The starting design is a nanobody directed against an EthD domain-containing protein from Sphingobium phenoxybenzoativorans.

Target sequence: MLKILTFARRRPGMSLEEFDDYWRNHHGPLVSQYLDLIGDVRYVQTRVAHPRVFDMVNGPRNANPGASLPYDGVAEHWFESEEALIAAWQSPAGKEALAAIAADEPNFIDHKTSYNFVGEQRLVYSSPGYKSPLGFG

Starting nanobody: EVQLVESGGGLVQAGGSLRLFCAASGFTLRGQMVAWLRQAPGKRREWVALIDPEDSLNYADSVKDRFTISRDNAKNTVSLQMNSLKPEDTAIYFCARVSSKRGLLWGQGTQVTVSS

Structure prediction before any mutation:
Amino acid sequence: MLKILTFARRRPGMSLEEFDDYWRNHHGPLVSQYLDLIGDVRYVQTRVAHPRVFDMVNGPRNANPGASLPYDGVAEHWFESEEALIAAWQSPAGKEALAAIAADEPNFIDHKTSYNFVGEQRLVYSSPGYKSPLGFG
Amino acid sequence: EVQLVESGGGLVQAGGSLRLFCAASGFTLRGQMVAWLRQAPGKRREWVALIDPEDSLNYADSVKDRFTISRDNAKNTVSLQMNSLKPEDTAIYFCARVSSKRGLLWGQGTQVTVSS
């Protein structure tokens, strides 16, 4: 399972609350209508939250004092394979969909400080019988 | 109000044919990018056939030479002729007007069932 992670920083002059509102209520619905055309089988938005837990995780591990908060959110996009992604993205419909998504991104994302990660997913552990609260849809 | 409505779905024997129609109301399909997609049980919705604004035709490998997409501007429809149908073609078929500027518009879908 191929995964793309977009580590997003909000555009200059936007509050975190404005970024989250736009992402959830405007960008998310727009993107979701096009995802089948680009071969995307799962889209997940992870917004910055839980500052106490953030400090518990990062305080002991941050060897770079004065580092800013790295990102405001992470988008996940899941694809069945590299072959499926390429076939979809190179299609006329896929190109049209990617153009629509790309045109909306400057409304809330600073591309100069945002970062895309591409990788291969590997399941290492799943708690027996656990079902995610997001799992029914 | 703008709409797309699919029709022509049904039950057919393997090796048979069906013709699906996608009718637009409230806007013209002339010069629009129109795609047919399908969703089989437990599968993602996948692209099947497309007619672009210049009437160039594109097909997924799985349906090439069996399916034909066409546009009828006088009737404001796009159709999908499906020949040599296989049980694997069983799905809900959707038409969509695809536009980066105007958004995506879906029909409600029409069921095609191919019995062996």

Residues are numbered sequentially along each chain, with no antibody numbering scheme. Every structure and binding effect described here is computed rather than measured.

The nanobody sits on a mostly helical surface. Its CDR3 spans the target's Q33, Y34 and L37 on one side and E96, A99 and A100 on the other, while CDR1 and CDR2 gather around target P92. In the framework, binder L37 meets target L37, and binder R44 and R45 form salt bridges with target E80 and D36, respectively. Each variant is made from the template, the best design so far, and edits always refer to binder residues.

S100F, compared with the template, is predicted to reduce affinity for the target sharply. This CDR3 serine hydrogen-bonds to target E96 through both backbone and side chain, and rests against A99 and A100. Phenylalanine leaves no reliable pose, plausibly because it removes the hydroxyl and puts a large ring against a helix.

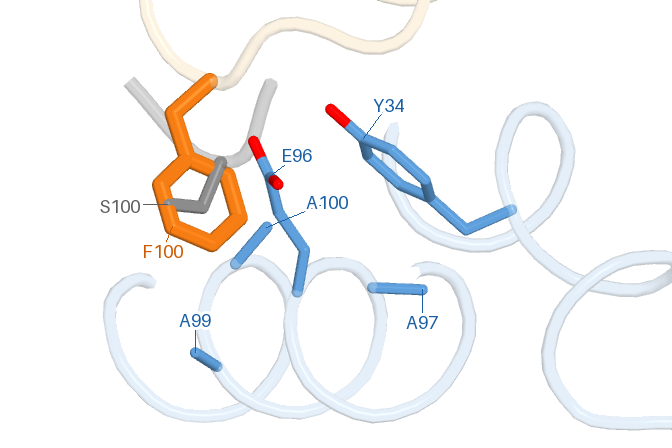
S100F beside target E96, A99 and A100, with the old side chain gray, the new one orange and target residues blue. These views use one predicted model apiece and draw its polar contacts as dashes; a bond that most other predictions lack is treated as absent in the text.

The predicted consequence of L50P/S100T is weakened binding. L50, in CDR2, lies against target P92 and A93, and proline shortens that reach, while threonine keeps the hydroxyl at 100 but adds a methyl. The pose becomes uncertain, and this pair alone cannot show which edit is responsible.

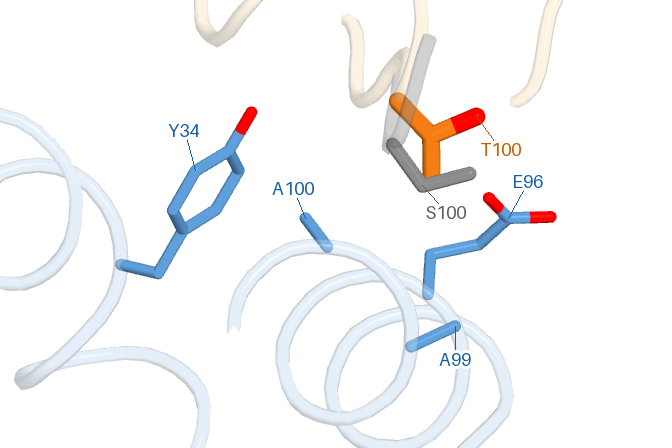
S100T near target Y34, E96, A99 and A100.

On this prediction, N58L/L104Q would make binding much weaker. N58, in CDR2, touches target P92, and L104, in CDR3, nestles against target Y34 and L37. No dependable pose emerges. A polar amide may suit that hydrophobic patch poorly, but the edit at 58 could also contribute.

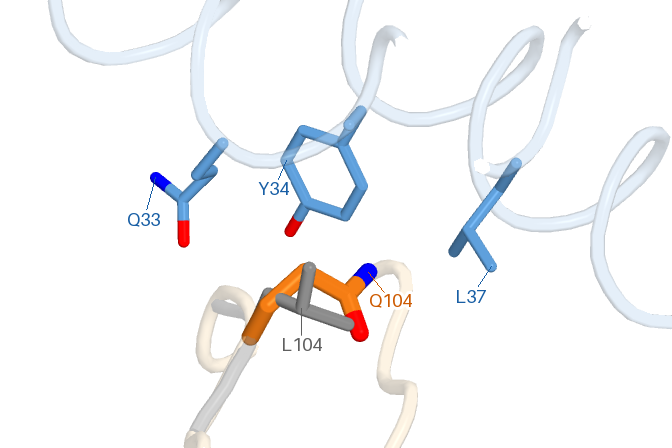
L104Q near target Q33, Y34 and L37, with the variant laid onto the earlier design's pose.

If the binder takes on L50P alone, its engagement with the target will likely be impaired. The model again fails to settle on a pose. Proline may both give up the packing on target P92 and A93 and distort the strand leading into CDR2. This edit could account for the loss with L50P/S100T, leaving threonine's effect unknown.

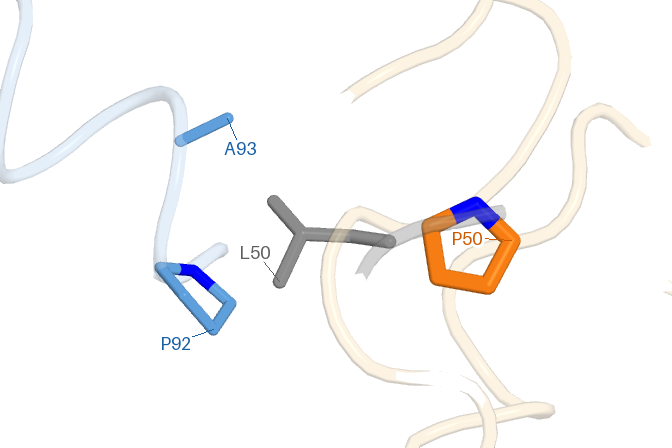
L50P beside target P92 and A93.

N58Y/V98I is predicted to enhance affinity over the template. Tyrosine keeps the contact with target P92, and aromatic rings generally stack well on proline. In CDR3, isoleucine retains valine's contacts with target L37 and E96 and also reaches A93. Either edit or both may supply the gain, and both go into the template.

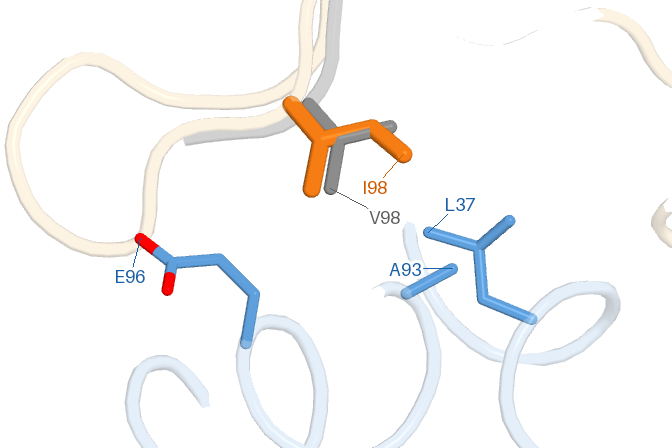
V98I among target L37, A93 and E96.

The modelled consequence of S100Q is weakened binding. Glutamine still touches target A99 and A100 and finds a hydrogen bond to the A99 backbone, but both bonds to E96 disappear. Framework W47 picks up target P92, apparently too little to compensate. A polar side chain as such does not seem to replace serine.

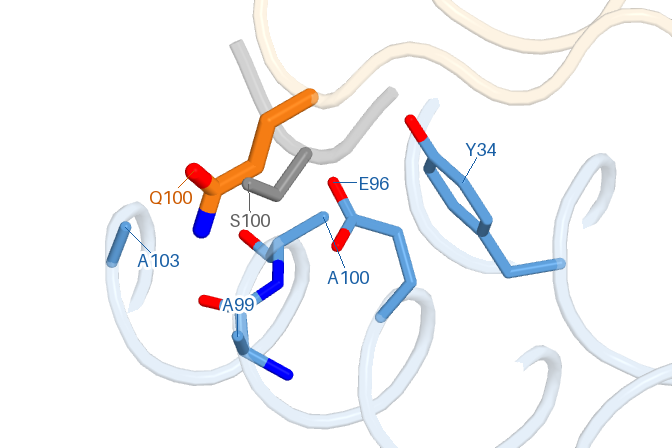
S100Q near target E96, A99, A100 and A103.

On this prediction, M33H/S100L would make binding far weaker. M33, in CDR1, leans on target E96 in the template, and histidine is more rigid and polar. Leucine cannot make serine's side-chain bond to that same glutamate. No trustworthy pose remains, and the two effects cannot be separated.

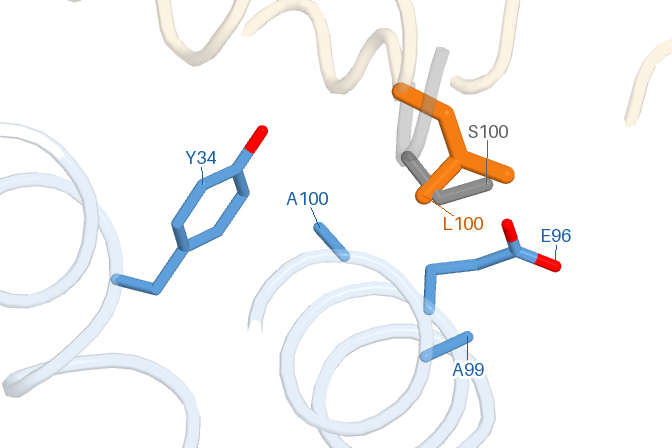
S100L near target Y34, E96, A99 and A100.

If the binder takes on G103T/L104Y, its engagement will likely be severely impaired. G103 only grazes target Y34, while L104 now bonds to Y34 through its backbone and lies against target Q33, Y34 and L37. Both replacements add bulk, so crowding of CDR3 could explain why the model cannot place the binder with confidence.

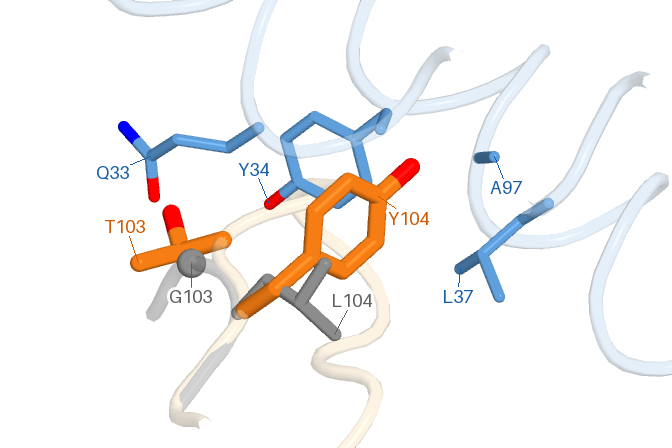
G103T/L104Y near target Q33, Y34 and L37, with the variant laid onto the earlier design's pose.

S99Y/S100Y, compared with the template, is predicted to roughly preserve affinity, though in a different pose. The S99 backbone bond to target Y34 and the S100 bonds to E96 are gone. Instead, Y99 hydrogen-bonds to and rests on target E105, and Y100 does likewise with Q90. This is no evidence that tyrosines fit the original site, and the template stays.

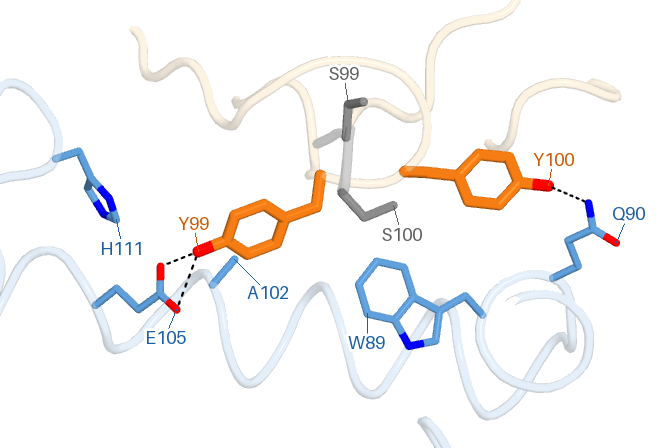
S99Y/S100Y near target W89, Q90 and E105, with the old binder laid onto the new pose.

The computed consequence of M33N is greatly weakened binding. Methionine's contact with target E96 gives way to a model with no settled pose. A long, flexible, nonpolar chain may cover the stem of the glutamate in a way a short amide cannot, which would also fit the result with M33H/S100L.

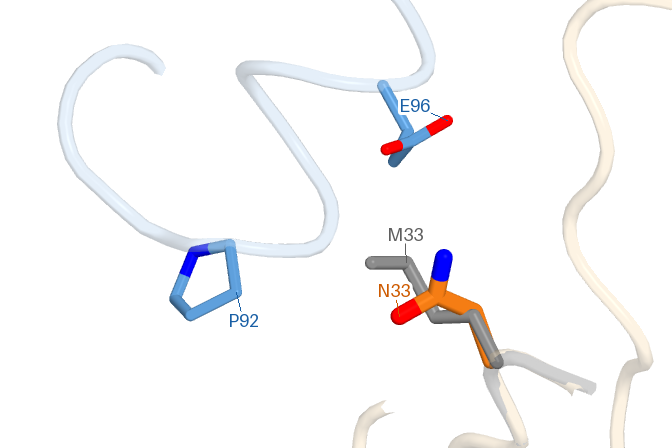
M33N beside target P92 and E96.

On this prediction, S56N would make binding essentially no different. This CDR2 position has no lasting contact with the target as either residue, and the edit is not kept.

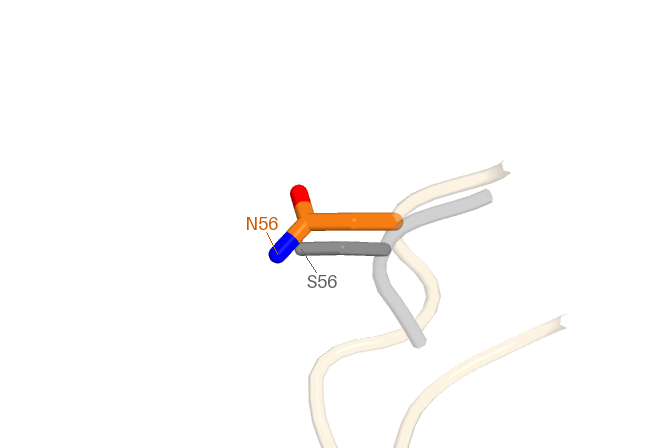
S56N, with no target residue close enough to be drawn.

If the binder takes on T28S, its engagement will likely be preserved. Neither threonine nor serine holds a contact from this part of CDR1, so the methyl seems dispensable. The template keeps T28.

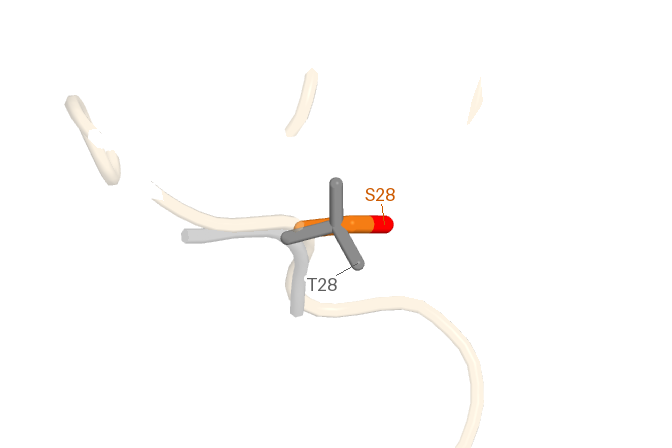
T28S, with no target residue near enough to show.

R102K is predicted to leave affinity about where the template has it. The swap conserves charge at a CDR3 position that makes no persistent contact. Binder R45 stops packing against target D36, at no evident cost, and R102 stays.

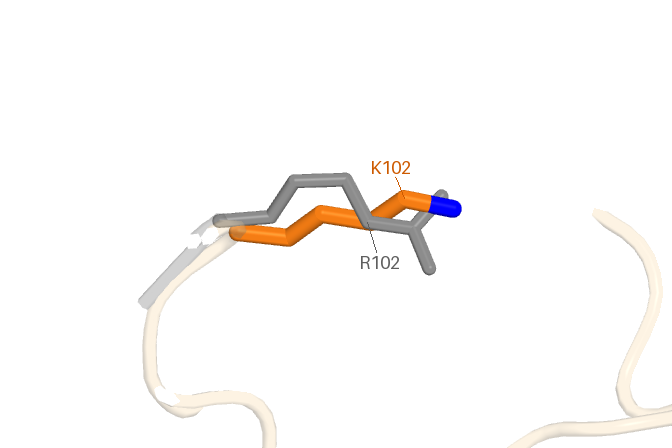
R102K, with no target residue within drawing range.

The predicted consequence of L104V is greatly strengthened binding. Valine still touches target Q33 and Y34, shifts its backbone hydrogen bond from Y34 to Q33, and gives up target L37. Framework W106 now packs on that leucine and hydrogen-bonds to the Q33 backbone. The shorter side chain seems to let the tryptophan close in, outweighing the packing lost between binder R45 and target D36 and between binder I98 and target A93. V104 joins the template.

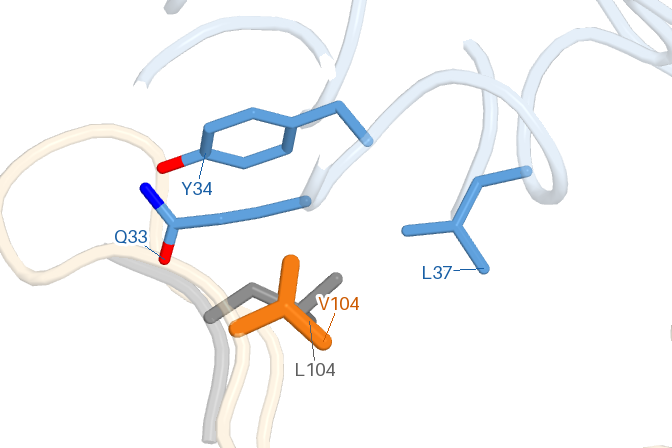
L104V beside target Q33, Y34 and L37.

On this prediction, R102K/G103D would make binding much weaker. In the current template R102 just brushes target Y34, and the G103 backbone hydrogen-bonds to it. The variant has no convincing pose. Since R102K was neutral on the previous template, G103D is the likelier cause, perhaps because the loop needs glycine's flexibility or has no room for a charged side chain.

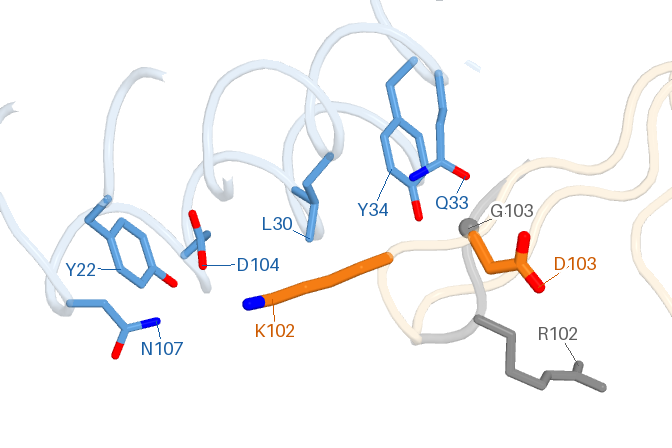
R102K/G103D near target Q33, Y34 and D104, with the variant laid onto the earlier design's pose.

If the binder takes on I98M/S100I, its engagement will likely be badly impaired. Methionine replaces the branched side chain lying against target L37 and E96, and isoleucine removes the hydroxyl that bonds to E96. The pose is unresolved, and either edit could be responsible.

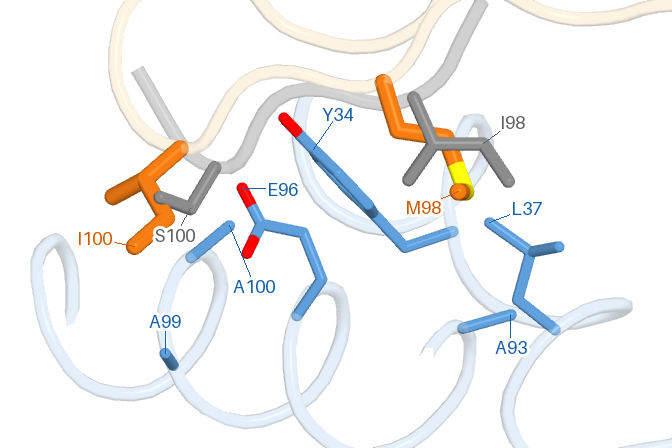
I98M/S100I near target L37, A93, E96, A99 and A100.

I98T, compared with the template, is predicted to reduce affinity greatly. Threonine keeps contact with target L37 and forms its own hydrogen bond to E96, but binder S100 loses both of its bonds to E96 and its contact with A99. Extra packing by binder R44 and R45 on target E80 and D36 does not make up for this. The new hydroxyl may compete for the glutamate while covering the leucine less well.

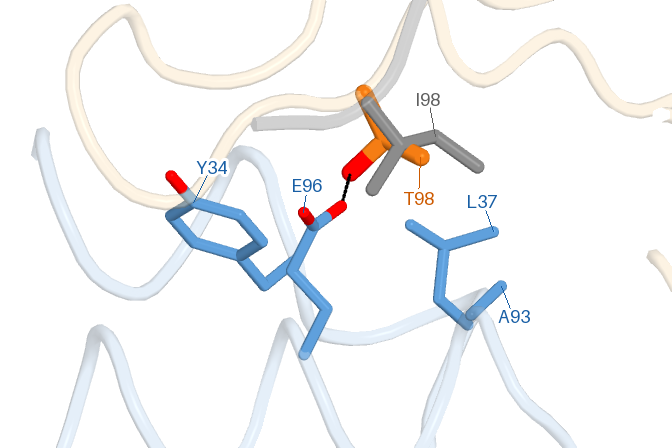
I98T among target Y34, L37, A93 and E96.

The modelled consequence of Y58Q/I98L is weakened binding. Glutamine still touches target P92, and binder W47 gains a contact there. Leucine, however, moves off target L37 and E96 onto A93, and binder S100 loses A99. This suggests that branching close to the backbone matters at 98, although losing the ring at 58 may share the blame.

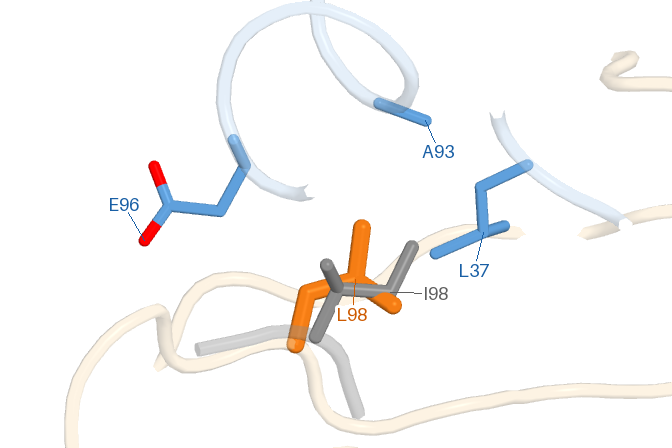
I98L near target L37, A93 and E96.

The best design overall carries N58Y/V98I/L104V. It is predicted to bind far better than the start, with moderate confidence in its modelled interface.

Final nanobody: EVQLVESGGGLVQAGGSLRLFCAASGFTLRGQMVAWLRQAPGKRREWVALIDPEDSLYYADSVKDRFTISRDNAKNTVSLQMNSLKPEDTAIYFCARISSKRGVLWGQGTQVTVSS

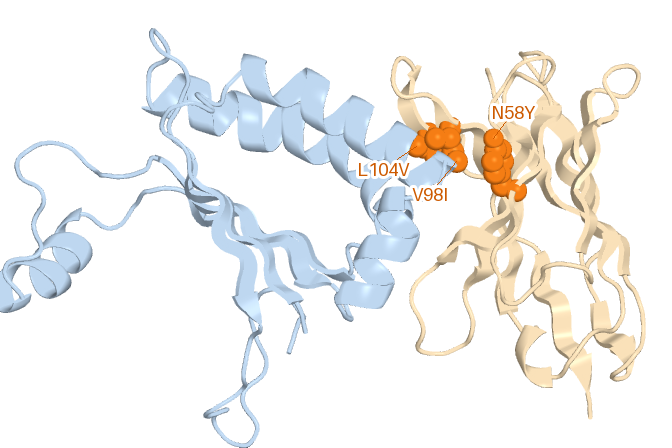
The final complex, with the target pale blue, the binder pale orange and side chains that differ from the start as orange spheres.

For this target, the predictions favor a compact CDR3. Serine at 100 holds target E96, with a nonpolar, beta-branched residue such as isoleucine at 98 lying against target L37 and E96. The backbones of binder S99 and G103 bond to target Y34, and valine at 104 appears to leave room for binder W106 to reach target Q33 and L37. Around this core, the favored binder keeps M33 against target E96, L50 and Y58 against target P92, and R44 and R45 paired with target E80 and D36, though those arginines were never varied.

The predictions argue against proline at 50, a short polar residue at 33, a hydroxyl at 98, and larger side chains at 100 in this pose. On evidence from paired edits, they also disfavor replacing G103 or placing a bulky or polar residue at 104. Binder positions 28, 56 and 102 accept conservative changes with no predicted gain.